The target was the prephenate dehydratase domain of the bifunctional chorismate mutase/prephenate dehydratase from Pseudomonas aeruginosa.

Target sequence: VAYLGPEGTFTQAAALKHFGNAVISTPMAAIDEVFREVAAGAVNFGVVPVENSTEGAVNHTLDSFLEHDMVICGEVELRIHHHLLVGETTKTDNITRIYSHAQSLAQCRKWLDSHYPSVERVAVSSNADAAKRVKSEWNSAAIAGDMAASLYDLSKLHEKIEDRPDNSTRFLIIGN

Starting minibinder: DWRVAGLKFGSKVFFRLIEEDVVKDYIGSFEEFLPNDKAKVFADNPAVDKSVIVPKENIVLFR

Backbone model:
């Protein structure tokens, strides 16, 4: 199964939820690359995000259907939970930076304003990338999900910090 | 077009909505075909939660 990567993202969680934890999953850099891998027969299925309940759709996945004769085999919906993650060596009383994807920072804005009003918020390319950076920094935290916490062996300093508890994302399962 | 073959009222679809040059893709349900290669679809996303009219070419049926 190909999915929009990197590892540790909600798209990986969606792939595991639909196909089971034993599935061999391969991260791709772009949605169209997922389509190409399925079209070439390198994998049987692809998983891509398409719609979020609070932000609406921000992906242009339909363009890939115009270029590839793919079918939509199914849908997965995930409840999105964000956690504040820290490393084993993090000095939690001296956090000076919080990393995450810009969208995740926006989804936790009220929580962050209340609990860490003066801490610098640094947007990075993905929630998984934020988690990766924090693993080696003593004064940083990341906002990411369960997959990222497990992948990088991080502790949840605070759980479920998203402002809206009904936040969910829909993913498509594509195939030949 | 195979992407829309077999569409009927209530068919689950993935579709594109363009409003004021903003492109957004949604999941919803097909309602009916309209003149001029248009179709009416219901978008159940809370941010939309209504029927919209989109070009037929912007619809993909779930299989």
């Amino acid at each position: 199964v190909a999915y929009l990567g990197p590892e540790g993202t909600f798209t990986q969680a969606a792939a595991l939820k639909h196909f089971g934890n034993a599935v061999i999953s391969t991260p791709m850099a772009a949605i169209d690359e997922v389509f190409r891998e399925v079209a070439a027969g390198a994998v049987n299925f692809g998983v891509v995000p398409v719609e979020n309940s609070t932000e609406g759709a921000v992906n242009h996945t339909l363009d890939s259907f115009l270029e590839h004769d793919m079918v939509i085999c199914g849908e997965v919906e995930l409840r999105i939970h964000h956690h504040l993650l820290v490393g084993e060596t993090t000095k939690t009383d001296n956090i000076t930076r919080i990393y995450s994807h810009a969208q995740s920072l926006a989804q936790c804005r009220k929580w962050l304003d209340s609990h860490y009003p003066s801490v610098e918020r640094v947007a990075v390319s993905s929630n998984a990338d934020a988690a990766k950076r924090v693993k080696s920094e003593w004064n940083s935290a990341a906002i990411a999900g369960d997959m990222a916490a497990s992948l990088y062996d991080l502790s949840k300093l605070h759980e479920k910090i998203e402002d809206r508890p009904d936040n969910s994302t829909r993913f498509l399962i594509i195939g030949n | 077009d195979w992407r829309v073959a077999g569409l009927k009222f209530g068919s689950k679809v993935f579709f594109r909505l363009i409003e004021e040059d903003v492109v957004k893709d949604y999941i919803g349900s097909f309602e009916e075909f309209l003149p001029n290669d248009k179709a009416k679809v219901f978008a159940d996303n809370p941010a939309v939660d209504k029927s919209v009219i989109v070009p037929k070419e912007n619809i993909v049926l779930f299989r």

All structures and outcomes here were computed, so each verdict reflects a predicted interface and not a measurement.

## Variant 1: K24T+K50R

The starting design served as the first template, the running best against which a variant was judged. Its K24 grazed target A57, and its K50 had no steady partner. With K24T+K50R, predicted binding was essentially unchanged. T24 rested against target A57, binder R3 gained a hydrogen bond and binder N45 lost one. These small shifts may have offset each other, and neither mutation was kept.

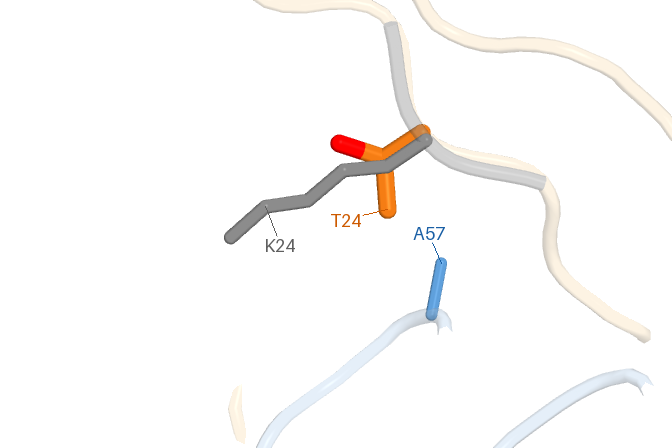
K24T beside target A57, with the old side chain gray, the new one orange and target residues blue. The close-ups each come from a single predicted structure, whose polar contacts are dashed; the text goes by what most predictions agree on, which may be fewer bonds.

## Variant 2: W2N+I27Y

Binder W2 lay against target D69, M70 and V71, while I27 packed against target V50, E75, R170 and L172 and bonded to E51 through its backbone. The pair came out behind in the prediction. The binder could not be placed reliably. Lost tryptophan packing or crowding by tyrosine could have been responsible.

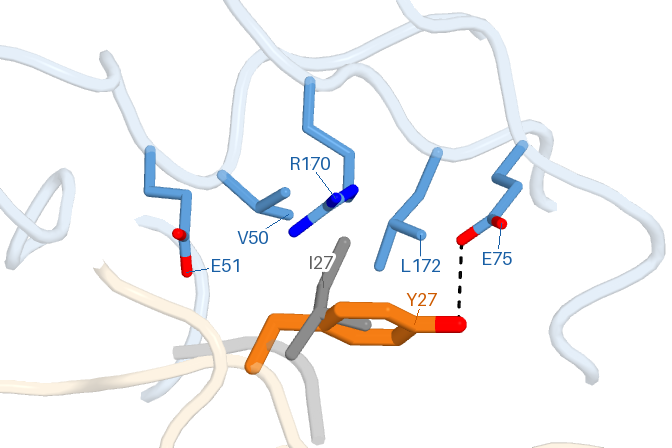
I27Y among target V50, E51, E75, R170 and L172.

## Variant 3: R16F

In the binder's first strand, R16 touched target L62 and formed a salt bridge with D63. Predicted binding was weaker with phenylalanine. No dependable pose emerged, but an uncharged ring cannot pair with aspartate, which suggests that the salt bridge mattered.

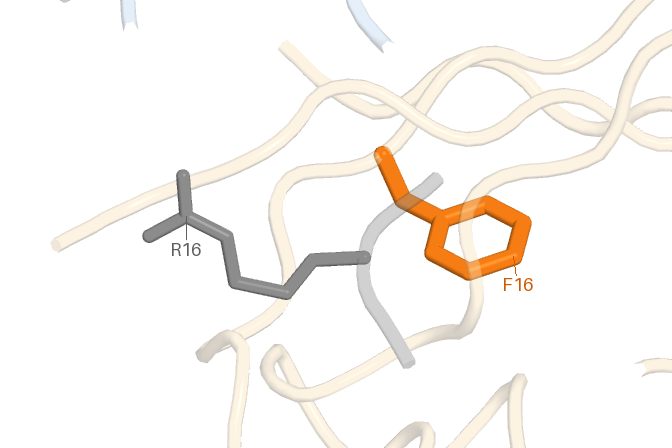
R16F, with the old binder superimposed on the new pose.

## Variant 4: D44W+F62N+R63I

Binder D44 paired with target R170 close to E51, F62 covered target I72, G74 and L172, and R63 touched target V71 and shared a backbone hydrogen bond with I72. Replacing all three brought a predicted loss. The new pose was uncertain. Putting a polar asparagine on a hydrophobic patch was one plausible cause, though no mutation was isolated.

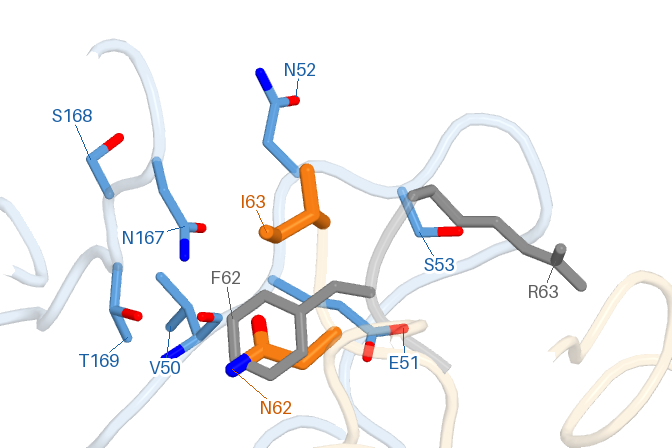
F62N+R63I, with the old binder overlaid on the new pose and target V50 to S53 and N167 to T169 drawn.

## Variant 5: D44K+N45T

Binder D44, though paired with target R170, sat near the like charge of target E51. Its neighbor N45 hydrogen-bonded to target E51 and the backbone of N52. Computed binding stayed about level after both were changed, and the template was retained. Without a trustworthy pose, the contacts could not explain this tolerance.

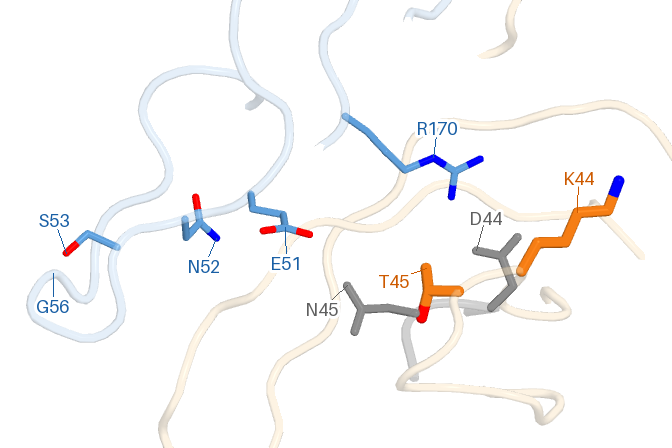
D44K+N45T with target E51, N52, S53, G56 and R170.

## Variant 6: W2Y

Tyrosine replaced the binder tryptophan that leaned on target D69, M70 and V71. The prediction hardly moved, so W2 stayed. Y2 still packed against target D69 and V71 and added hydrogen bonds to the backbone of D69 and M70, apparently making it an adequate substitute.

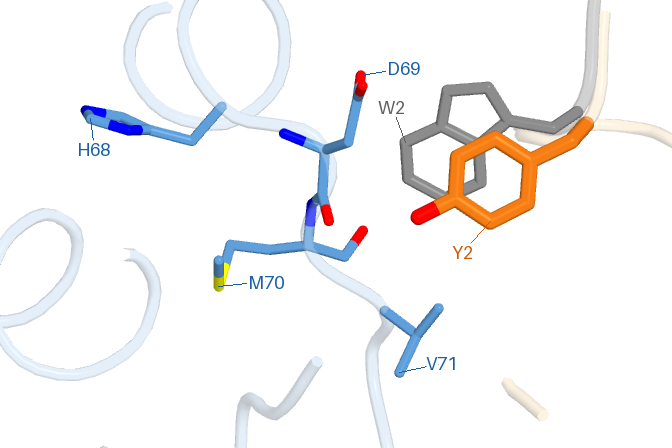
W2Y beside target H68, D69, M70 and V71.

## Variant 7: K12R+D49N

Binder K12 formed a salt bridge with target E75, whereas D49 made no lasting contact. The result was a large predicted gain, and this variant became the template. R12 kept the bridge despite lying near the positive target R170, and binder I27 gained packing against target E51. N49 still had no steady partner. Arginine's broad charged group may suit E75 better than lysine's amine, but a contribution from D49N could not be excluded.

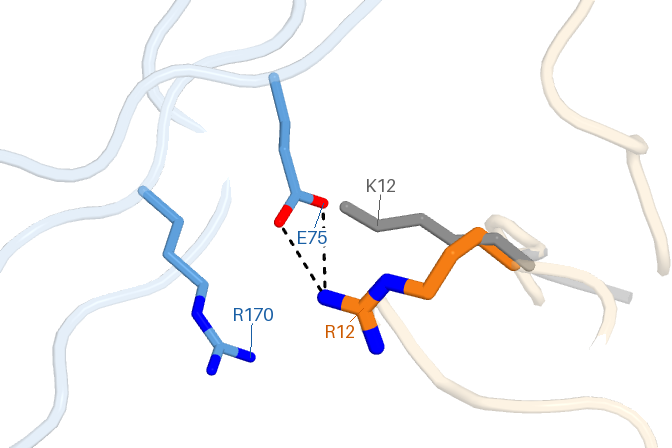
K12R with target E75 and R170.

## Variant 8: R12N+F62I

In the template, R12 paired with target E75, and F62 lay across target I72, G74, E75 and L172. Computed binding went down sharply. N12 offered E75 only a hydrogen bond, and I62 reached only I72 and G74. Both the missing charge and the reduced hydrophobic coverage could have contributed.

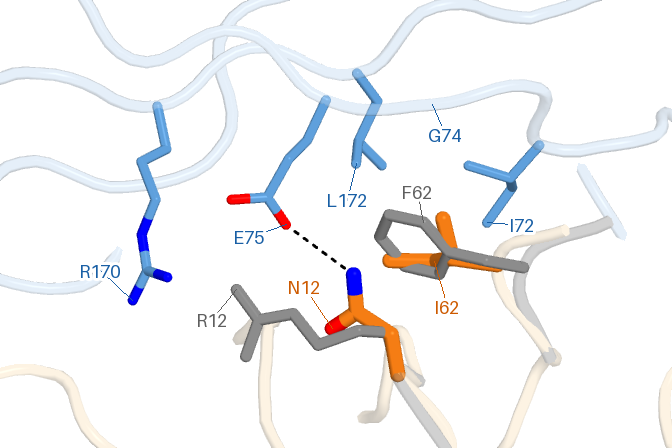
R12N+F62I with target I72, G74, E75, R170 and L172.

## Variant 9: F14I+V23L

Binder F14 nestled among target V50, T61, L62, F65, I72 and L172, while V23 met target H60 through packing and a backbone hydrogen bond. Together, the mutations were expected to reduce affinity. I14 retained only L62, F65 and L172, and L23 lost the bond to H60. Binder K24 found new partners, including target E55, but these seemingly did not make up for the poorer fit at the mutated sites.

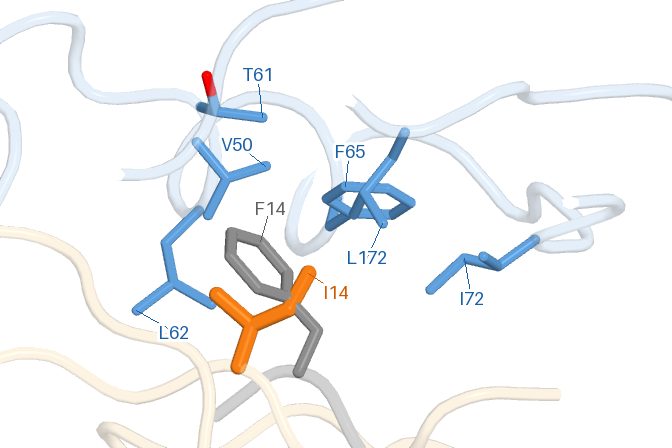
F14I among target V50, T61, L62, F65, I72 and L172.

## Variant 10: V23T+N45L

These mutations changed binder V23, next to target H60, and N45, which hydrogen-bonded to target E51 and N52. A slight predicted loss followed. T23 preserved valine's contacts, while L45 lay against target E51 and G56 without either hydrogen bond. Losing those polar links may explain the small cost.

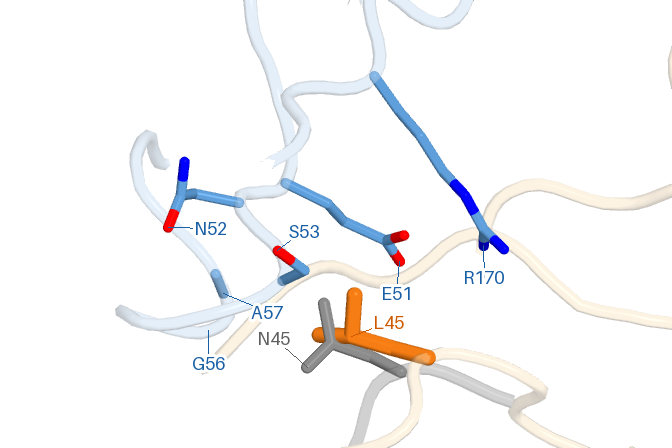
N45L with target E51, N52, S53, G56, A57 and R170.

## Variant 11: W2F+I27L

The template's W2 touched target D69 and M70, and its I27 sat among target V50, E51, E75, R170 and L172. This variant fell behind in the prediction. F2 shifted to target L66, whereas L27 kept all of isoleucine's partners. The displaced ring or leucine's different branching might have mattered, but the contacts did not settle which.

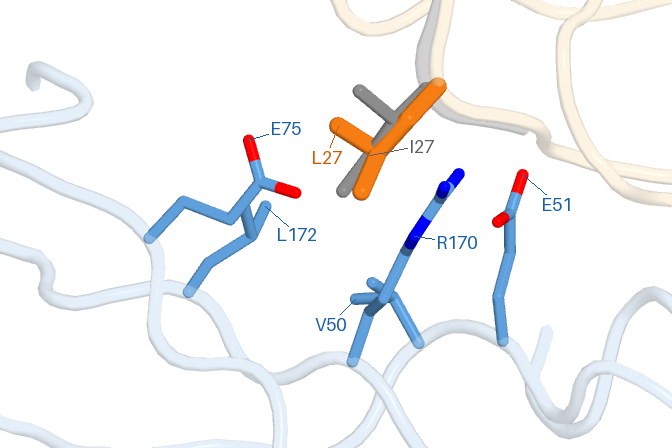
I27L among target V50, E51, E75, R170 and L172.

## Variant 12: D25L

In the binder's second strand, D25 touched target H60 and hydrogen-bonded to the backbone of T61 and L62. Leucine made predicted binding far weaker, and no reliable pose remained. Target T61 and L62 begin a helix, where exposed backbone amides commonly welcome a carboxylate. Leucine cannot accept hydrogen bonds with its side chain, so it probably removed an anchor.

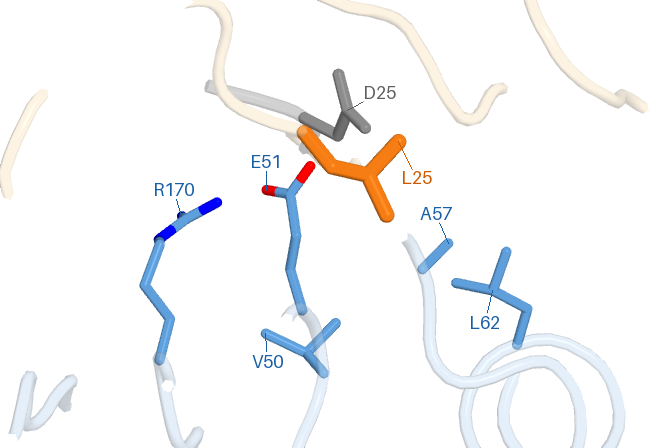
D25L, with the old binder overlaid on the new pose and target V50, E51, A57, L62 and R170 drawn.

## Variant 13: L61K

Binder L61, in the fifth strand, only brushed target I72. Computed binding went up with lysine, and the mutation joined the template. K61 was just as peripheral, so its own contacts did not explain the gain. Elsewhere, binder R3 acquired a salt bridge to target D69 and a hydrogen bond to the F65 backbone, while binder W2 lost packing. The effect may have been indirect.

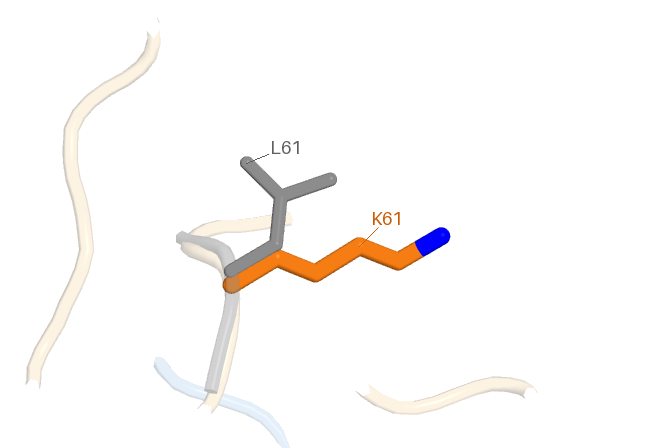
Close-up of L61K on the binder.

## Variant 14: V23A+N45H

Binder V23 made a backbone hydrogen bond to target H60, and N45 bonded to target E51 and N52. Predicted binding weakened with the pair. A23 kept its backbone bond. H45 held on to N52 and packed against target E51, S53 and G56, but no longer hydrogen-bonded to E51. That bond may have helped, although variant 1 lost it without a net penalty, and the smaller alanine could also have mattered.

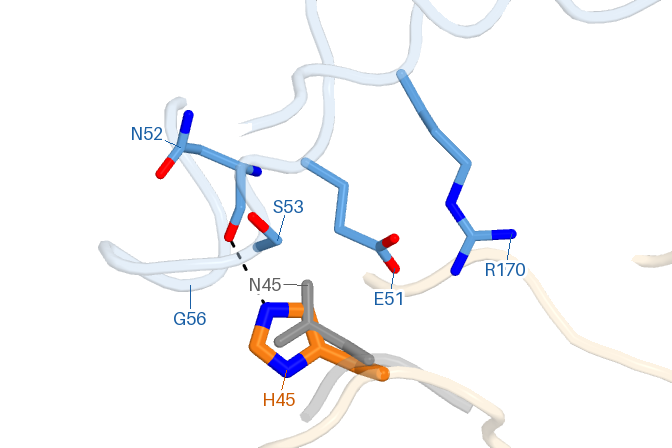
N45H with target E51, N52, S53, G56 and R170.

## Variant 15: D25E+S29T+E57K

Binder D25 packed against target H60 and L62 and bonded to the backbone of T61 and L62. Binder S29 and E57 had no steady partners. The variant came out slightly ahead in the prediction, and all three mutations were carried forward. E25 preserved the hydrogen bonds while packing against H60 and T61, consistent with a preference for a carboxylate here. T29 made no lasting contact, and K57 skimmed target L62 and L66. No single mutation could be credited.

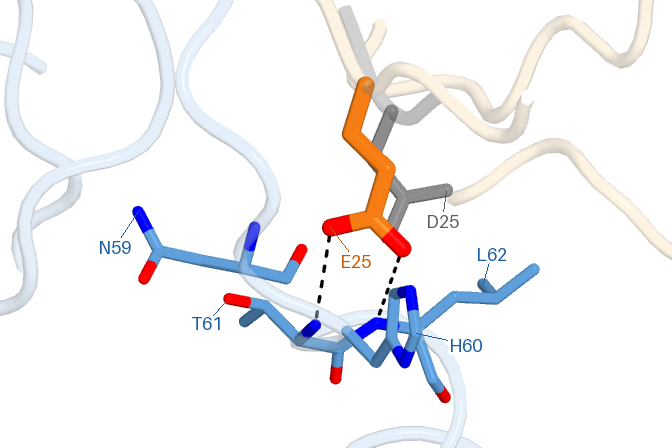
D25E beside target N59, H60, T61 and L62.

## What the predictions favored

Variant 15 was the best design overall. It carried K12R+D25E+S29T+D49N+E57K+L61K, with a confidently modelled interface and far stronger predicted binding than the start.

Final sequence: DWRVAGLKFGSRVFFRLIEEDVVKEYIGTFEEFLPNDKAKVFADNPAVNKSVIVPKKNIVKFR

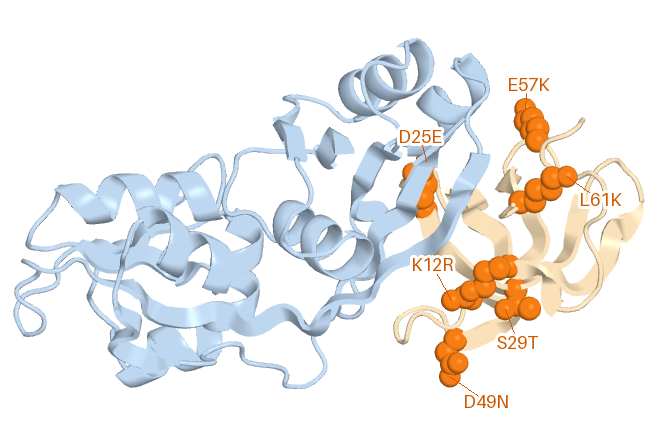
The final complex, with the target pale blue, the binder pale orange and side chains that differ from the start as orange spheres.

The predictions favored a hydrophobic center made of binder F14, I27, V60 and F62, covering the target surface around L62, F65, I72 and L172. Phenylalanine at 14 and 62 and isoleucine at 27 looked safest. Every variant replacing one of them fell behind, though always with other mutations present.

Around that center, the predictions favored matched polar groups: a carboxylate at binder position 25 for the target's T61 and L62 backbone, arginine at 16 for target D63, and probably arginine at 12 for target E75. Binder position 2 accepted tryptophan or tyrosine, the peripheral position 61 preferred lysine to leucine, and support for asparagine at 45 was modest.

The clearest thing to avoid was a hydrophobic side chain in place of a charged anchor, since D25L and R16F each reduced predicted binding on their own.